User: The target is the gamma-glutamylcyclotransferase AIG2-like domain-containing protein from Oceanithermus.

Target sequence: MEVAGVFAYGSLLPGERYHAVARRAGLLRRTPARLEGHRLYALPAGYPAAVPGAGAVEGELFEFRDLEAALRVLDRFEAADGLYRRVVVRVKTPAGVRRAWAYLAEAAAVARRGGVPWPSGRWRGRRA

Starting minibinder: SEEDEENGNFKGVEDWAKFYRRLHREHVAYYRKEAAALGLDPDHPAVVEQVAYMDKAADKFIASLD

Predicted complex (target, then binder):
Amino acid sequence: MEVAGVFAYGSLLPGERYHAVARRAGLLRRTPARLEGHRLYALPAGYPAAVPGAGAVEGELFEFRDLEAALRVLDRFEAADGLYRRVVVRVKTPAGVRRAWAYLAEAAAVARRGGVPWPSGRWRGRRA
Amino acid sequence: SEEDEENGNFKGVEDWAKFYRRLHREHVAYYRKEAAALGLDPDHPAVVEQVAYMDKAADKFIASLD
């Protein structure tokens, strides 16, 4: 069972604050992707968290030159926050459903951090 | 350069770490601005705690780049 890459939906996306971290991790390819069965929340520090629940989250499937090496970089980046856990999910892409890693949070943790619902499920393009 | 920064192209870990520290400072500044807009000044205990948390997270990540 093969995991294609990482589903990015927040600060790692192009144009977002920390996109350069994904490039340092060896980002090779990006494909539009949608994660169903999840809700997006905005945190006070200005980045999102996706939580299992009714809804959908828009993002991209990131494929890397070396996925294991990329996960080491991304795990350290995401683990420093302490909010996220890495899990395998299914994402819809124009070419079909793909398996991907995603950095997700639990509802209780998001609530403790002051997270607020982000109903559109789309983080990219919200900045003004 | 700005092109190198956008593409994540750096000659070495030290230059990349320097760039990342700038992103971190900008992130902290953004957070403080948003907190202030909600009535929480920079000296508010919740703001101080969050910034300390963000600083610690950035230091951990930079240290992992070796």

The structures and binding effects discussed here are computed estimates, which experiments would have to confirm.

What happens on changing the binder's tyrosine 20 to glutamine?

Advisor: Predicted binding is greatly reduced. Tyr20, on the binder's second helix, rests against the target's Tyr18, Val21 and Phe77. With glutamine, the binder has no reliable placement, plausibly because a polar amide suits this hydrophobic patch poorly.

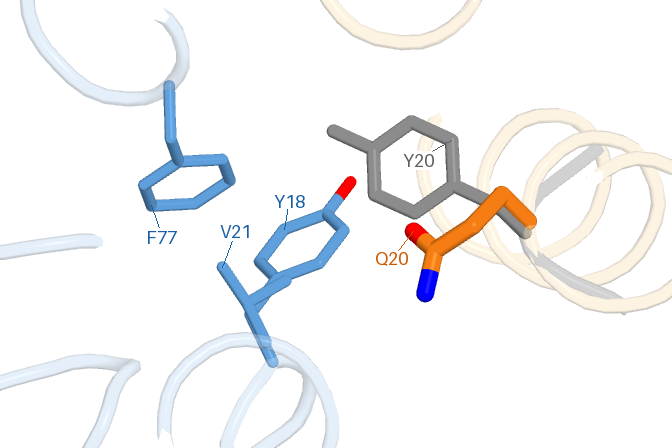
Binder tyrosine 20 (gray) to glutamine (orange), overlaid on the earlier pose, with target Tyr18, Val21 and Phe77 in blue. Throughout, dashed lines are the polar contacts of just the one model drawn; the description keeps to bonds found in a majority of the models.

User: And tyrosine 20 to arginine?

Advisor: This candidate comes out far behind the starting design in the prediction. No dependable pose replaces the tyrosine's packing, and the likely difficulty is burying a charge among nonpolar side chains.

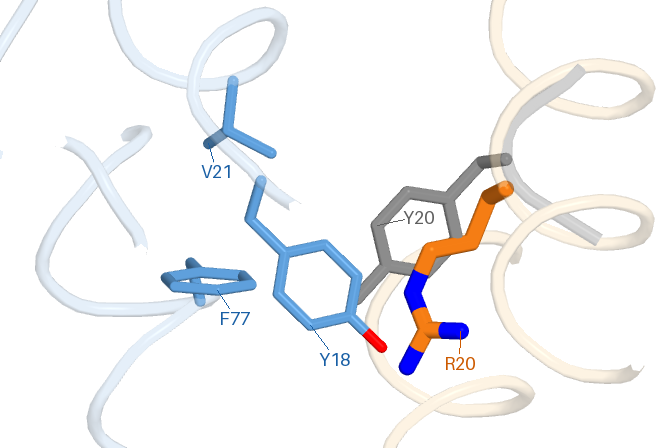
Tyrosine 20 to arginine, overlaid on the earlier pose beside target Tyr18, Val21 and Phe77.

User: What about glutamate 5 to valine, in the first helix?

Advisor: The predicted effect is negative. The binder's Glu5 only grazes target Ala20, yet the valine candidate has no well-defined pose. So faint a contact does not explain the loss.

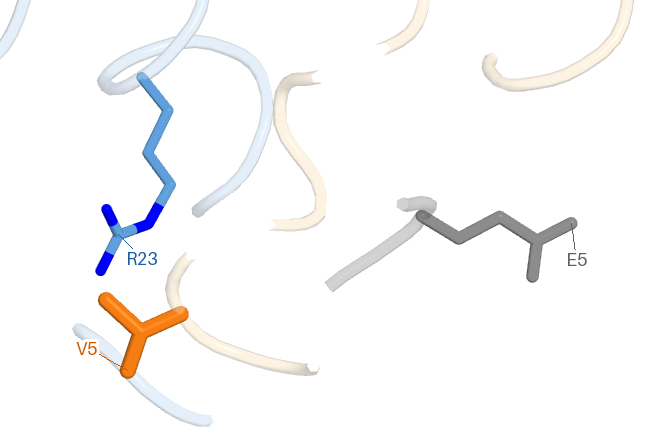
Glutamate 5 to valine, overlaid on the earlier pose with target Arg23.

User: How does glutamate 26 to phenylalanine fare?

Advisor: It is strongly disfavored by the calculation. Glu26, on the binder's second helix, lightly touches target Arg17, and with phenylalanine the binder's placement becomes uncertain. Removing a negative charge near that arginine may cost an electrostatic attraction.

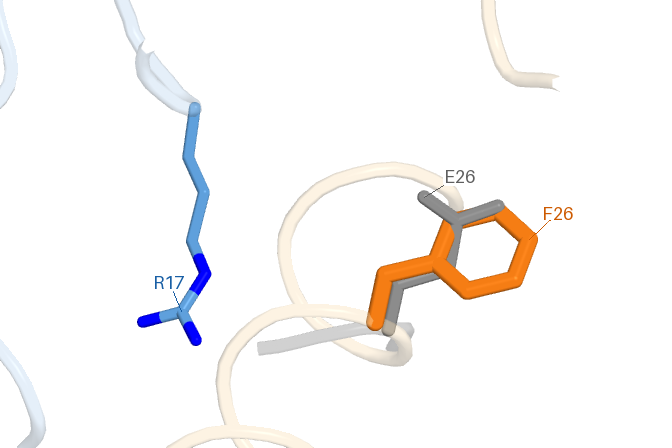
Glutamate 26 to phenylalanine, with target Arg17.

User: What does glutamate 34 to arginine do?

Advisor: It is predicted to strengthen binding greatly, making this the best design so far. Glu34, further along the binder's second helix, has no consistent target contact, whereas arginine brushes the target's Leu43, Pro44, Ala45 and Gly46. Its longer, positive side chain may suit the backbone carbonyls there, although these light contacts hardly account for the size of the gain.

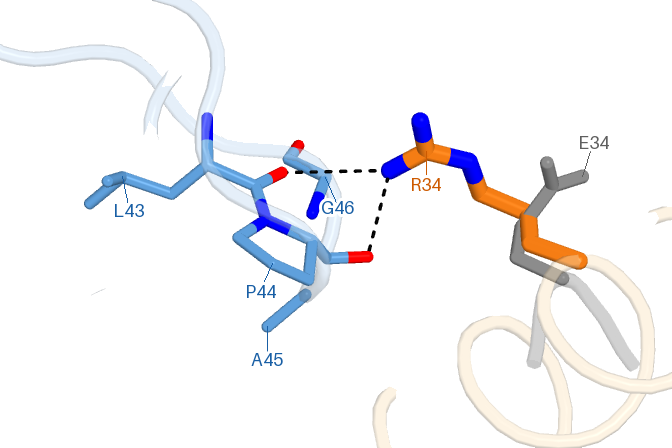
Glutamate 34 to arginine, with target Leu43, Pro44, Ala45 and Gly46.

User: Keeping Arg34, what about tyrosine 20 to leucine?

Advisor: This candidate comes out ahead in the prediction and becomes the best design so far. Leucine gives up the tyrosine's packing against target Tyr18 and Phe77 and only just reaches Val21. Elsewhere, the backbone of binder Gly8 gains a hydrogen bond to target Arg24. Unlike glutamine or arginine, leucine keeps the position hydrophobic, and its smaller size may let the binder settle differently.

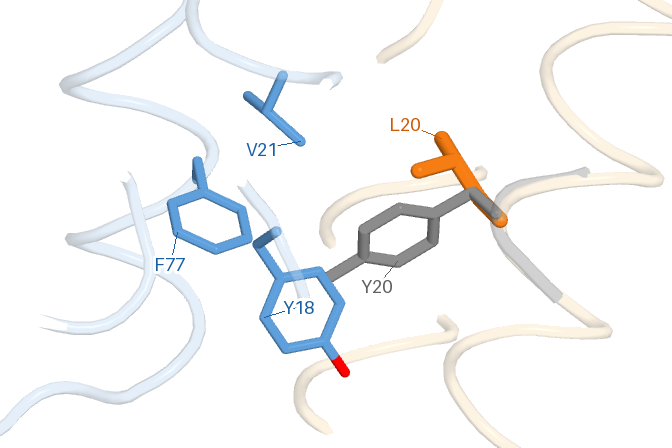
Tyrosine 20 to leucine, with target Tyr18, Val21 and Phe77.

User: With Leu20 carried forward too, how does tyrosine 53 to proline compare?

Advisor: Predicted binding is sharply reduced. Tyr53, on the binder's third helix, packs against and hydrogen bonds with target Asp81 and Arg113, including the backbone of Asp81. The proline candidate cannot be placed reliably. Proline lacks a backbone amide hydrogen, so besides removing those contacts it may disrupt the helix.

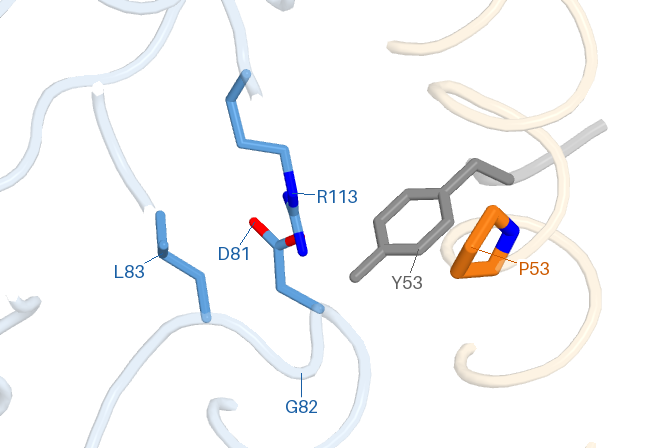
Tyrosine 53 to proline, with target Asp81, Gly82, Leu83 and Arg113.

User: And glutamate 6 to alanine?

Advisor: Predicted binding is essentially unchanged, so Glu6 stays. Either residue at this first-helix position skims the target's His19, Ala20 and Arg23, suggesting that the carboxylate contributes little.

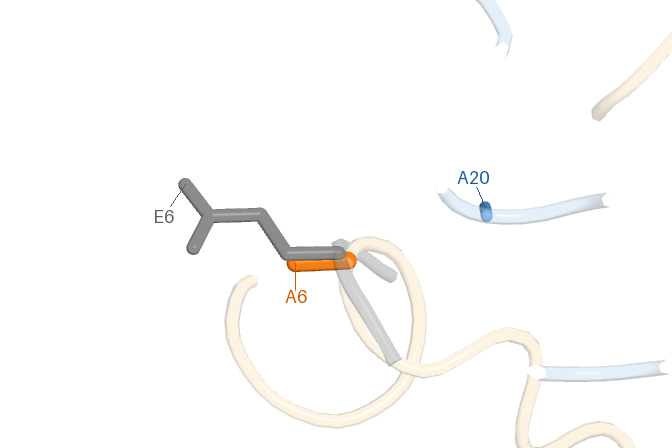
Glutamate 6 to alanine, with target Ala20.

User: What about combining tryptophan 16 to glutamate, tyrosine 31 to glutamine and phenylalanine 61 to aspartate?

Advisor: The predicted effect is strongly negative. On the binder's second helix, Trp16 lies against target Ala20, Val21 and Arg24, and Tyr31 against target Pro44 and Ala45. On its third, Phe61 meets target Arg76 and Phe77. With these rings replaced by polar or charged groups, no convincing pose emerges. Lost hydrophobic packing is a likely cause, but this candidate cannot separate the substitutions.

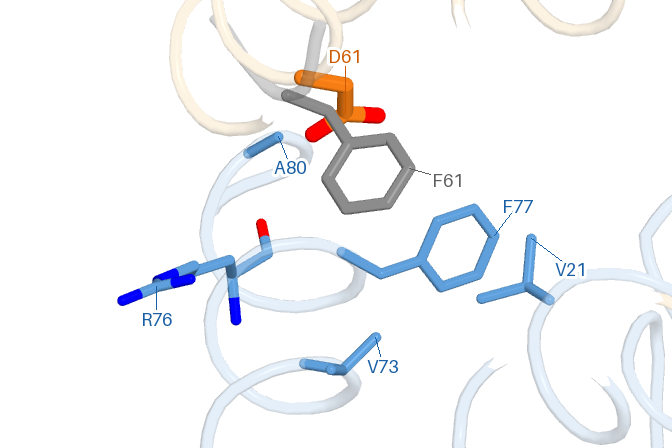
Phenylalanine 61 to aspartate, overlaid on the earlier pose with target Val21, Val73, Arg76, Phe77 and Ala80.

User: How about phenylalanine 61 to glutamine alone?

Advisor: That is predicted to weaken binding severely. The ring that sits against target Arg76 and Phe77 is gone, and the binder has no settled position. An amide probably cannot replace a broad nonpolar face against that target helix.

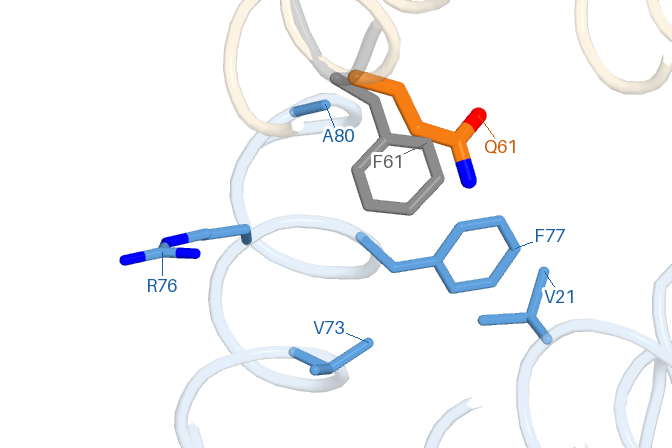
Phenylalanine 61 to glutamine, overlaid on the earlier pose with target Val21, Val73, Arg76, Phe77 and Ala80.

User: What comes of glycine 12 to serine, tyrosine 30 to aspartate and glutamate 49 to alanine together?

Advisor: Predicted binding is improved, and all three enter the best design so far. On the binder's second helix, Tyr30 only grazes target Arg17, Ala45 and Gly46, while Asp30 forms a salt bridge with that arginine. Binder loop position 12 stays in faint contact with target Arg24, and position 49, on the third helix, has no lasting contact either way.

Meanwhile, binder Arg34 gains a hydrogen bond to the backbone of target Ala45, and binder Tyr31 stops packing against that alanine. The salt bridge is a plausible contributor, but no substitution is isolated here.

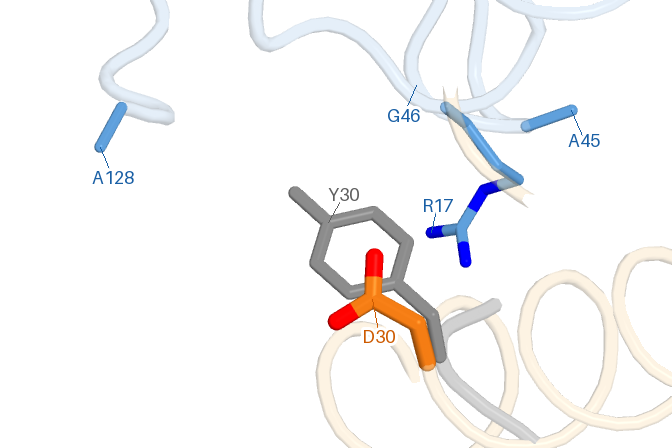
Tyrosine 30 to aspartate, with target Arg17, Ala45, Gly46 and Ala128.

User: From there, what about phenylalanine 10 to leucine, aspartate 30 to leucine and phenylalanine 61 to leucine?

Advisor: This candidate falls far behind in the prediction, with no trustworthy pose. It alters the binder loop's light contact with target Arg24, removes the salt bridge to target Arg17, and takes away the ring against target Arg76 and Phe77. The latter two losses seem the likelier causes, though their shares are unknown.

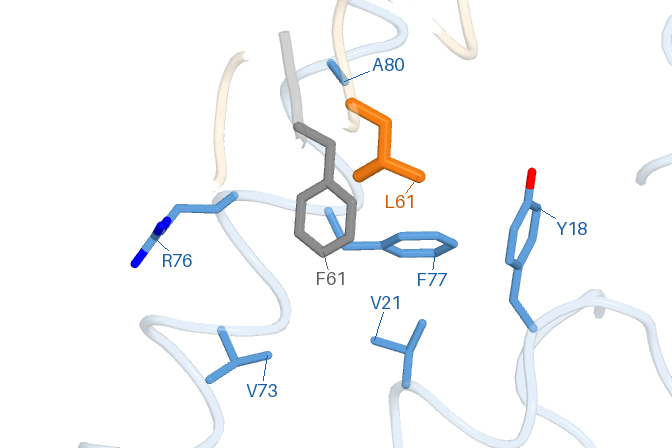
Phenylalanine 61 to leucine, with target Tyr18, Val21, Val73, Arg76, Phe77 and Ala80.

User: What is the effect of glutamate 26 to tryptophan?

Advisor: It is disfavored by the calculation. Tryptophan packs against target Arg17, which glutamate only brushes, so closer contact is not enough. Together with the phenylalanine result, this suggests that a negative charge suits the position better than an aromatic ring.

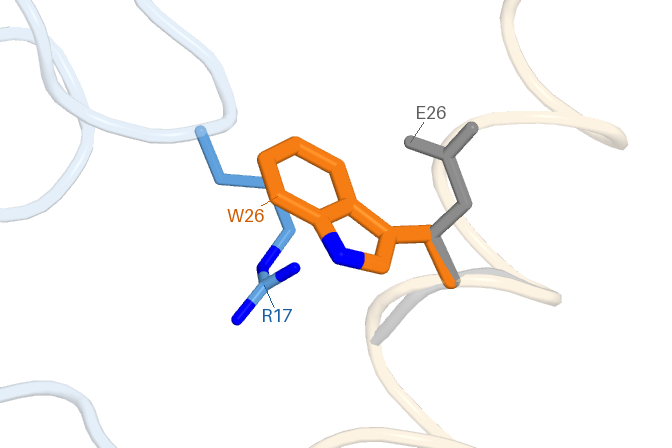
Glutamate 26 to tryptophan, with target Arg17.

User: And glutamate 5 to tyrosine, glycine 8 to tryptophan and serine 12 to tryptophan?

Advisor: Together they are predicted to weaken binding greatly. Beforehand, binder Glu5 skims target Ala20, while in the binder's loop Gly8 hydrogen bonds through its backbone to target Arg24 and Ser12 lightly touches the same arginine. Afterward, the pose is unresolved. Bulky rings may crowd or reshape the loop, although position 5 could also contribute, given the valine result.

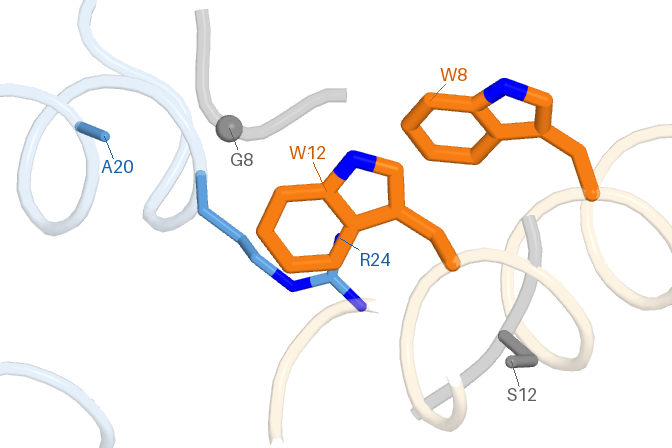
Glycine 8 to tryptophan and serine 12 to tryptophan, overlaid on the earlier pose with target Ala20 and Arg24.

User: How does tyrosine 53 to threonine fare?

Advisor: It comes out about level in the prediction, and Tyr53 is retained. Threonine makes no persistent target contact, so the tyrosine's hydrogen bonds and packing with target Asp81 and Arg113 appear dispensable. This points to helix disruption as the likelier reason for proline's effect.

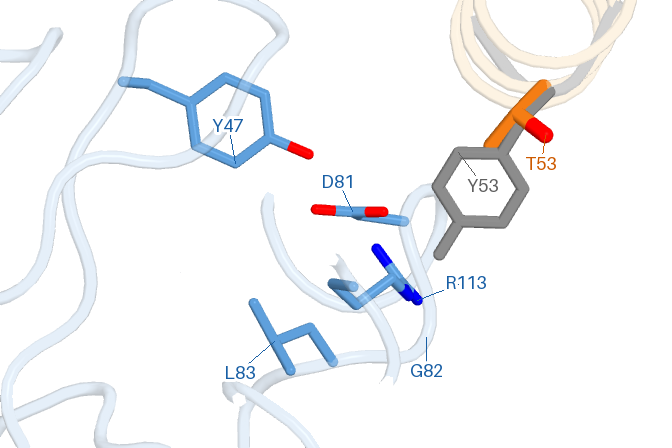
Tyrosine 53 to threonine, with target Tyr47, Asp81, Gly82, Leu83 and Arg113.

User: What does glutamate 6 to alanine do in the current design?

Advisor: The predicted effect is again neutral, and the substitution is not kept. Both side chains make only glancing contact with the target's His19, Ala20 and Arg23.

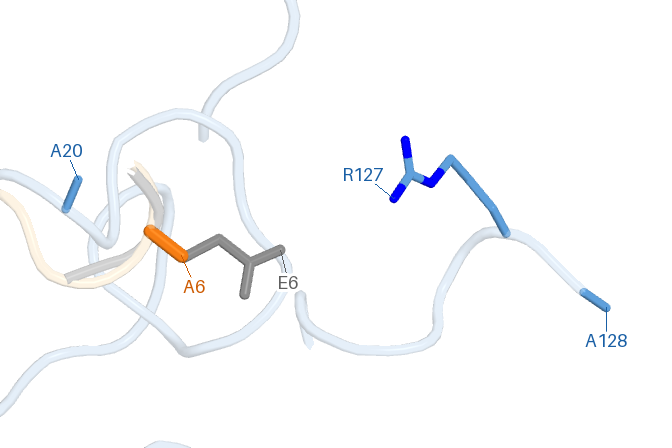
Glutamate 6 to alanine, with target Ala20, Arg127 and Ala128.

User: Which design ranks best overall, and what does this target want from a binder?

Advisor: The best carries glycine 12 to serine, tyrosine 20 to leucine, tyrosine 30 to aspartate, glutamate 34 to arginine and glutamate 49 to alanine. It comes out far ahead of the start in the prediction, with a confidently modelled interface.

Its sequence is: SEEDEENGNFKSVEDWAKFLRRLHREHVADYRKRAAALGLDPDHPAVVAQVAYMDKAADKFIASLD

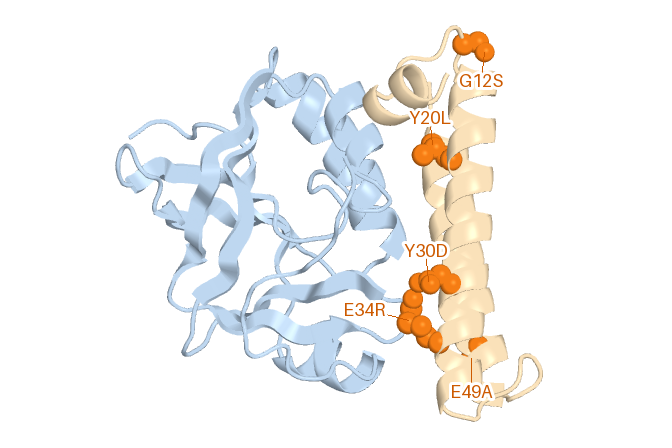
The whole final complex, with the target pale blue, the binder pale orange and the side chains that differ from the start as orange spheres.

The predictions favor hydrophobic packing against the target's helices. On the binder, that means phenylalanine at 61 against target Arg76 and Phe77, and a hydrophobic residue at 20, where leucine outranks tyrosine. Binder Trp16 covers target Ala20, Val21 and Arg24, and binder Tyr31 meets target Pro44, though these two are changed only in a group. Binder His27 hydrogen bonds to target Tyr18 and the backbone of Ala45, but no candidate tests it.

They also favor well-placed charges. The clearest is arginine at binder position 34, which in the final model hydrogen bonds to the backbone of target Pro44 and Ala45. Acidic residues appear to suit binder positions 26 and 30, near target Arg17, with the evidence for 30 coming only from combined substitutions.

Binder position 6 tolerates alanine, and 53 tolerates threonine. The predictions argue against glutamine or arginine at 20, glutamine at 61, aromatic rings at 26, valine at 5, proline at 53 and, less certainly, bulky residues in the loop facing target Arg24.